Researcher: The target is a Flavobacterium toxin, possibly one domain of it: MKYRITEAAYNDLSDIYLYTFQNWSENQASKYFESIIEEIQLFSENPEKAKPMPKVGADFFYFRALSHYVFFKKNRETIEVVRILHKMMDFSQHLE

The starting antibody Fv, numbered sequentially along each chain, is: VH: QVQLQESGPGLVKPSQTLSLTCSFSGFSHTKSYYQLGWIRQPSGKGLEWLAYINNQDKTYYNPSLKSRLTISKDTSKNQVSLKITSVTAADTAVYFCARSGIKFIHYWGQGTLVTVSS VL: DIQMTQSTSSLSASVGDRVTITCRASQRIRFYLAWYQQKPGKAVKLLIYYASQLRSGVPSRFSGSGSGTDYTLTISSLQQEDFATYFCQQVYSYPYTFGQGTKLEIK

Where do they meet?

Modeller: Heavy-chain I102, in CDR-H3, rests against target Y17 and F33, both in helices. All structures and binding effects here come from computation, not measurement.

Researcher: Light-chain Y94, in CDR-L3, has no consistent target contact. Would Y94→L make binding worse or better?

Modeller: Better, by prediction, so this becomes the parent, the design we build on. Leucine makes no lasting contact either, but the pose shifts: heavy-chain Y33 and Q56 reach target F21, and heavy-chain I102's backbone hydrogen-bonds to target Y10. The benefit seems indirect.

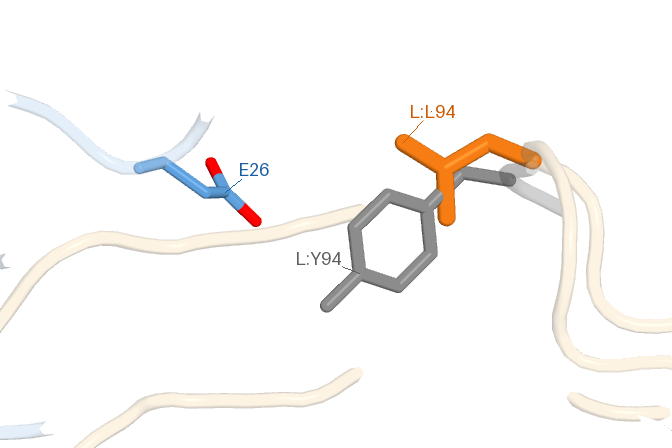
Light-chain Y94→L near target E26, with the old side chain gray, the new orange and the target blue. The close-ups each come from a single predicted structure, whose polar contacts are dashed; the text goes by what most predictions agree on, which may be fewer bonds.

Researcher: Heavy-chain S32 in CDR-H1 hydrogen-bonds to target D15; light-chain framework Y49 touches target Y10. True or false: S32→Y with Y49→I would boost affinity.

Modeller: False; predicted affinity falls sharply. No reliable pose emerges, so contacts cannot explain why.

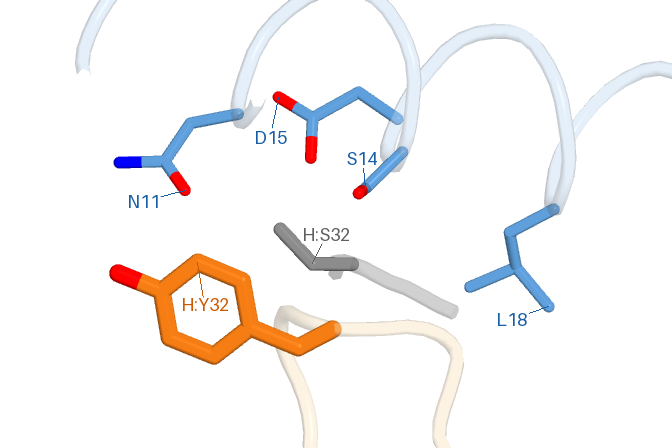
Heavy-chain S32→Y, overlaid on the parent's pose, near target N11, S14, D15 and L18.

Researcher: In CDR-L2, light-chain Q53 hydrogen-bonds to the target backbone at Y3 and I5, while light-chain L54 grazes target R4. True or false: Q53→Y with L54→D would outperform the parent.

Modeller: True, as modelled, and both carry forward. In a shifted pose, tyrosine hydrogen-bonds to target Y3 and lies against Y3, I5 and I37; aspartate only grazes R4. Broader packing may help, though neither replacement is isolated.

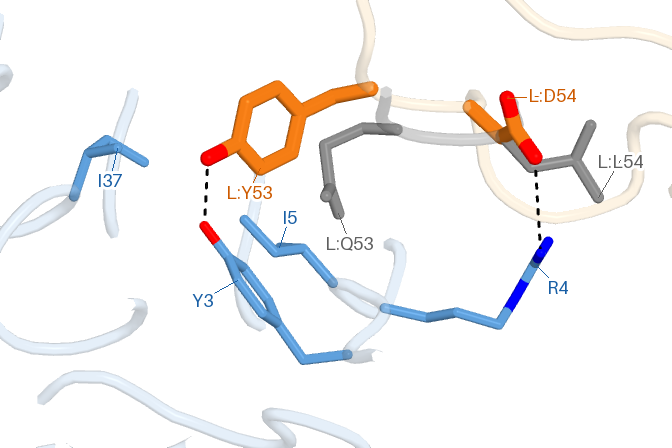
Light-chain Q53→Y and L54→D with target Y3, R4, I5 and I37.

Researcher: Heavy-chain G101 in CDR-H3 skims target S14, Y17 and L18; light-chain D54 skims target R4. Would G101→L with D54→W bind worse or better?

Modeller: Far worse, computationally. The binder sits differently, leucine just brushing target Y10 and tryptophan F21. Perhaps the original fit needs glycine's smallness.

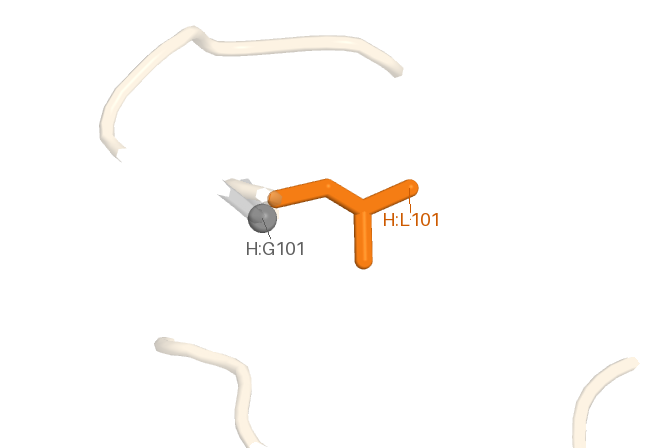
Heavy-chain G101→L, with the parent overlaid on the new pose.

Researcher: Heavy-chain Q35 in CDR-H1 touches target L18. True or false: Q35→R would raise affinity.

Modeller: False; computed affinity drops. Arginine pairs with target E7 and touches Y10, but in a different pose. The salt bridge apparently cannot make up for that rearrangement.

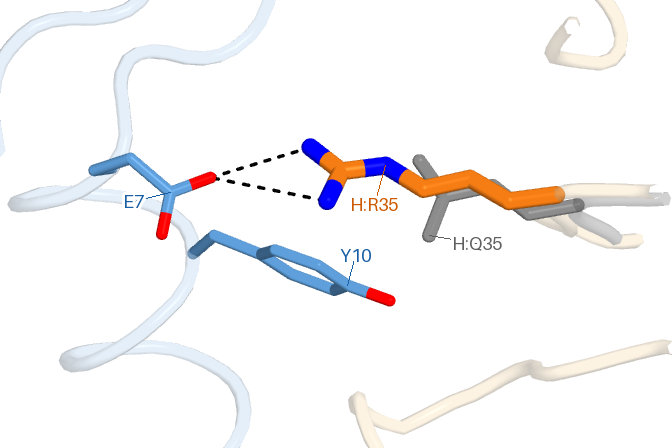
Heavy-chain Q35→R near target E7 and Y10, with the parent overlaid on the new pose.

Researcher: In CDR-L2, light-chain Y50 touches target F33, light-chain Y53 covers target Y3, I5 and I37, and light-chain R55 pairs with target E7. Would Y50→L, Y53→Q and R55→K together outperform the parent?

Modeller: They are predicted to, giving a new parent. The pose shifts: leucine meets target F33 and I37, glutamine regains its backbone hydrogen bonds, and lysine holds no stable contact. Leucine plausibly suits that hydrophobic patch, but the credit cannot be divided.

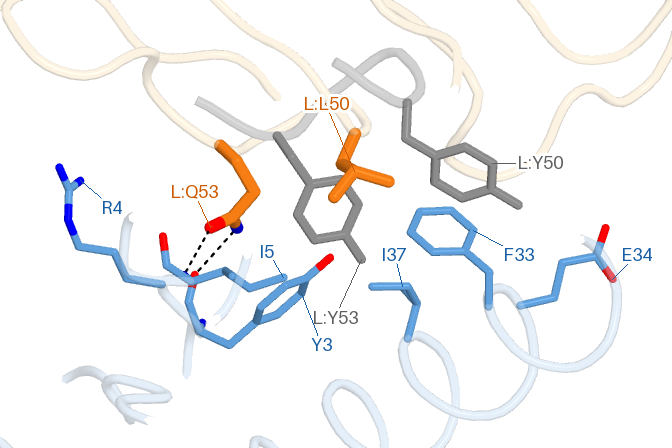
Light-chain Y53→Q and Y50→L with target Y3, I5, F33 and I37.

Researcher: Heavy-chain G101 now grazes target Y10. Would G101→I, with light-chain L50→Y and K55→R restoring those earlier residues, weaken or strengthen binding?

Modeller: Weaken it greatly, in the model. Isoleucine contacts target Y10, tyrosine keeps F33 and I37, and arginine finds no partner. Heavy-chain I102 loses its backbone hydrogen bond, and light-chain R30 its salt bridge to target E38. Added bulk may disturb neighbours.

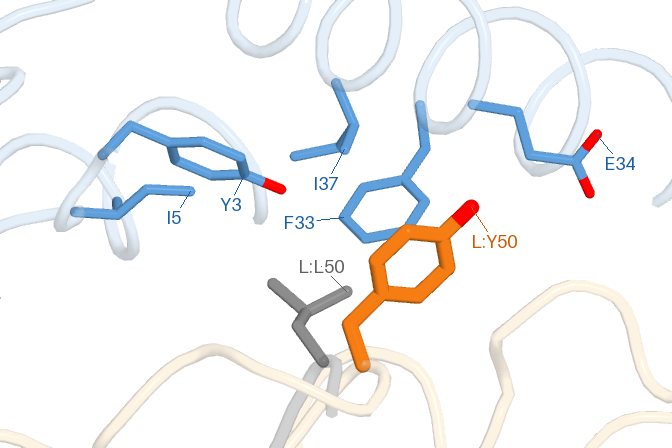
Light-chain L50→Y with target F33, E34 and I37.

Researcher: Heavy-chain S32 hydrogen-bonds to target D15, and light-chain Y32, in CDR-L1, to target E34; light-chain L50 covers the hydrophobic patch. True or false: S32→N, Y32→R and L50→V would boost affinity.

Modeller: False; expected affinity plunges. Asparagine keeps target D15, and arginine pairs with E34 and touches F33, but valine reaches only I37. The shorter side chain may contribute.

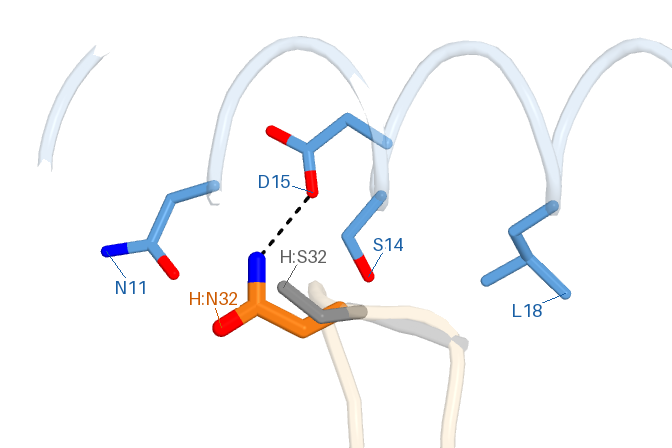
Heavy-chain S32→N with target N11, S14, D15 and L18.

Researcher: Heavy-chain Q56 in CDR-H2 lies against target L18, F21 and Q22, hydrogen-bonding to Q22. Would Q56→L beat the parent?

Modeller: No, the predictions tie, so the parent stays. Leucine keeps the packing without the hydrogen bond, suggesting that bond is dispensable.

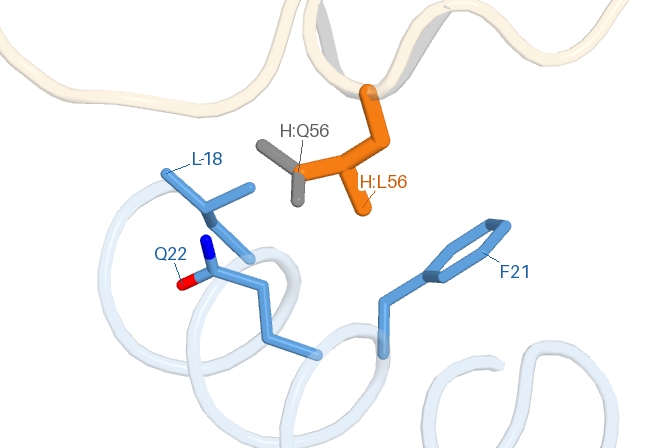
Heavy-chain Q56→L with target L18, F21 and Q22.

Researcher: Light-chain Y32, L50 and Q53 engage the target's E34, hydrophobic patch and strand backbone, respectively. Would Y32→N, L50→V and Q53→L be worse or better?

Modeller: Predicted binding is far worse. Asparagine still bonds to target E34, but valine again misses F33, and leucine touches Y3 and I5 without hydrogen bonds. Either loss could matter.

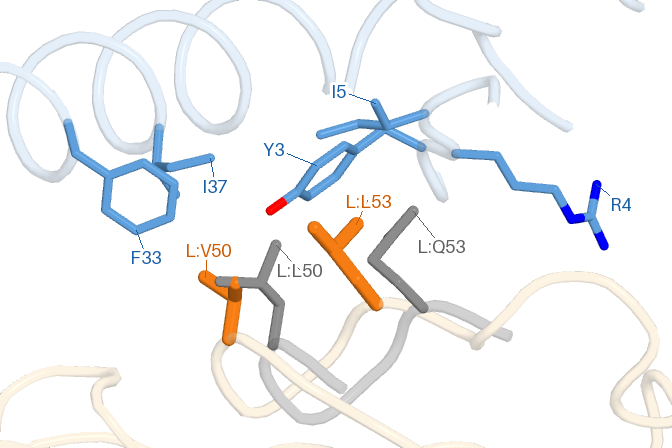
Light-chain Q53→L and L50→V with target Y3, I5, F33 and I37.

Researcher: Heavy-chain Y60 in CDR-H2 touches and hydrogen-bonds to target E26. True or false: Y60→V would increase affinity.

Modeller: False; modelled affinity stays level. Valine loses that contact, which therefore seems to contribute little.

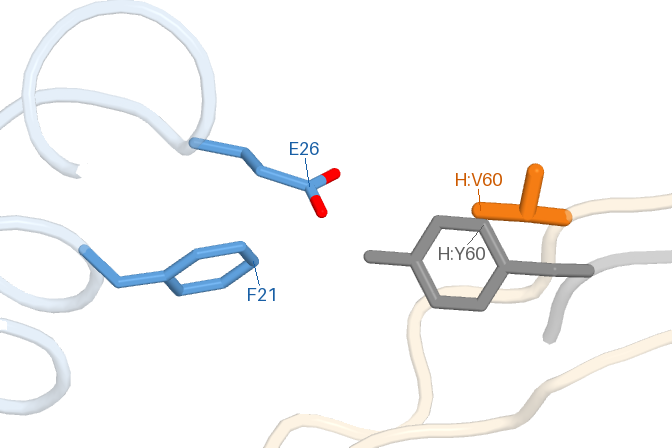
Heavy-chain Y60→V with target F21 and E26.

Researcher: Heavy-chain Q56 bonds to target Q22; heavy-chain K58 and light-chain D54 form salt bridges with target E26 and R4, respectively. Would Q56→K, K58→D and D54→L outperform the parent?

Modeller: No, a tie is predicted. The new lysine hydrogen-bonds to the target backbone at F21 and Q22, while both bridges disappear. They may be minor, or their loss offset.

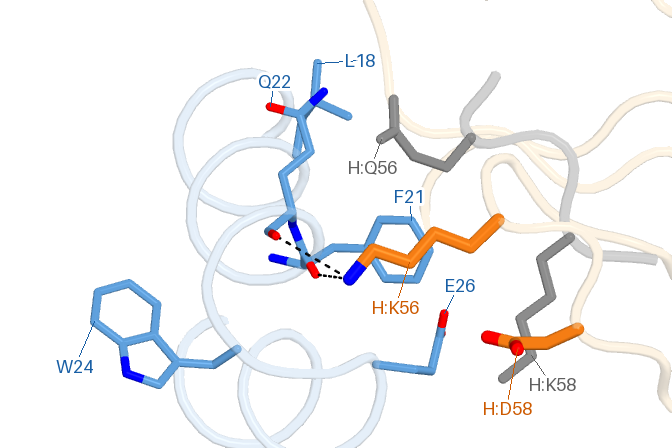
Heavy-chain Q56→K and K58→D with target F21, Q22 and E26.

Researcher: Heavy-chain Y60 and H106 hydrogen-bond to target E26 and Y10, respectively; light-chain F31 in CDR-L1 touches target E34 and I37. Would Y60→H, H106→R and F31→A hurt or help?

Modeller: They hurt predicted binding. Histidine keeps target E26, and arginine touches Y10 and pairs with E7, but alanine merely brushes Q41. Lost aromatic packing is a plausible cause.

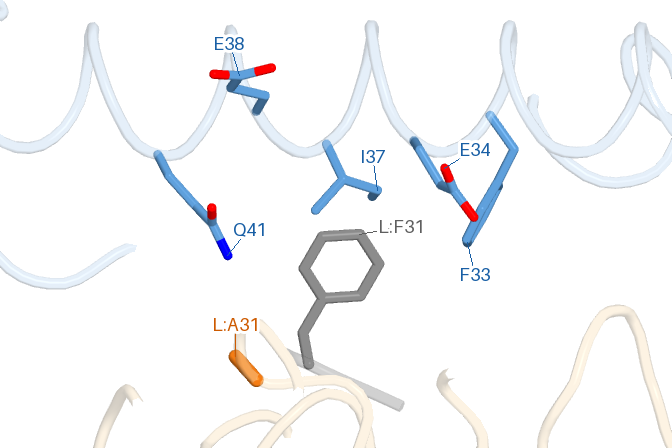
Light-chain F31→A with target E34, I37 and Q41.

Researcher: Light-chain L50 meets target F33 and I37; light-chain D54 pairs with target R4. True or false: L50→Y with D54→L would boost affinity.

Modeller: False; computed affinity falls steeply. Tyrosine keeps the patch, but the salt bridge goes, and light-chain F31 loses target E34 and I37. Since D54→L appears in a tied trial, suspicion falls on tyrosine's bulk.

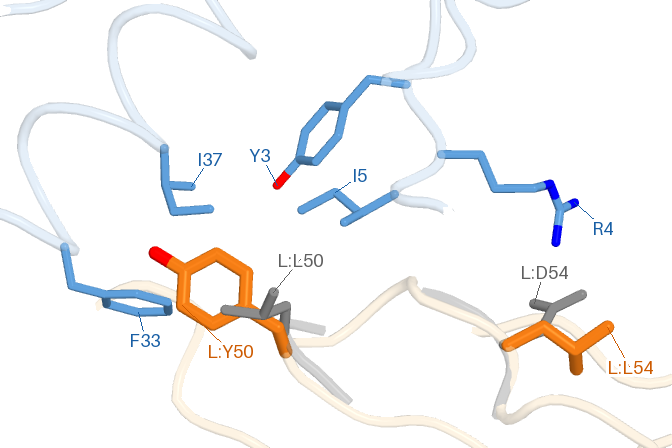
Light-chain L50→Y and D54→L with target R4, F33 and I37.

Researcher: Heavy-chain Q56 bonds to target Q22. In CDR-H3, heavy-chain I102 touches target L13, S14, Y17 and F33, and heavy-chain H106 touches target Y10. Would Q56→L, I102→F and H106→E beat the parent?

Modeller: No, they tie in prediction. Leucine keeps its packing, phenylalanine trades a backbone hydrogen bond to target Y10 for packing, and glutamate only hydrogen-bonds to Y10. Preserved hydrophobic contact may explain the tolerance.

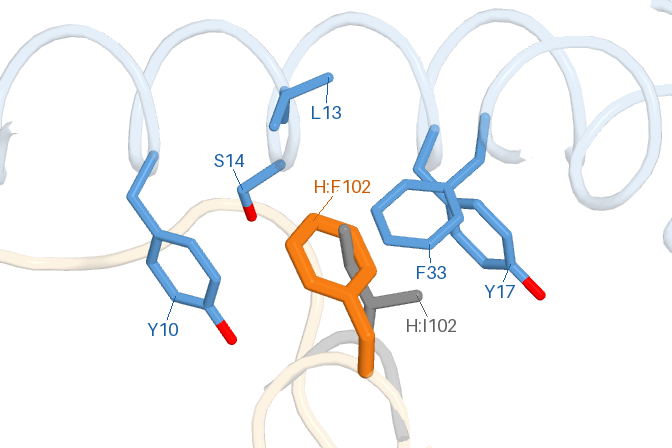
Heavy-chain I102→F with target Y10, L13, S14, Y17 and F33.

Researcher: Which design is best overall?

Modeller: The sixth trial's, carrying light-chain Y50→L, L54→D, R55→K and Y94→L. It is predicted to bind far better than the start, with a confidently modelled interface: VH: QVQLQESGPGLVKPSQTLSLTCSFSGFSHTKSYYQLGWIRQPSGKGLEWLAYINNQDKTYYNPSLKSRLTISKDTSKNQVSLKITSVTAADTAVYFCARSGIKFIHYWGQGTLVTVSS VL: DIQMTQSTSSLSASVGDRVTITCRASQRIRFYLAWYQQKPGKAVKLLIYLASQDKSGVPSRFSGSGSGTDYTLTISSLQQEDFATYFCQQVYSLPYTFGQGTKLEIK

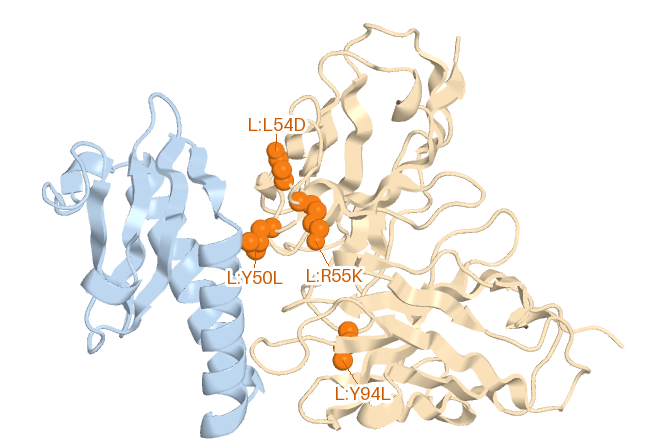
The final complex, target pale blue and binder pale orange, with changed side chains as orange spheres.

Researcher: What does this target want?

Modeller: The predictions favor hydrophobic cover for its helices: heavy-chain I102 on target Y17 and F33, heavy-chain Y33 on target L18 and F21, and light-chain L50 and F31 around target I37. They also favor light-chain glutamine 53 bonding to the target strand, with light-chain R30 and Y32 meeting acidic target E34. Light-chain 94 prefers leucine to tyrosine, while heavy-chain 56 and 60 tolerate change.

Avoid arginine at heavy-chain 35. Judging only from combined replacements, also avoid enlarging heavy-chain G101, shrinking light-chain F31, or putting tyrosine or valine at light-chain 50.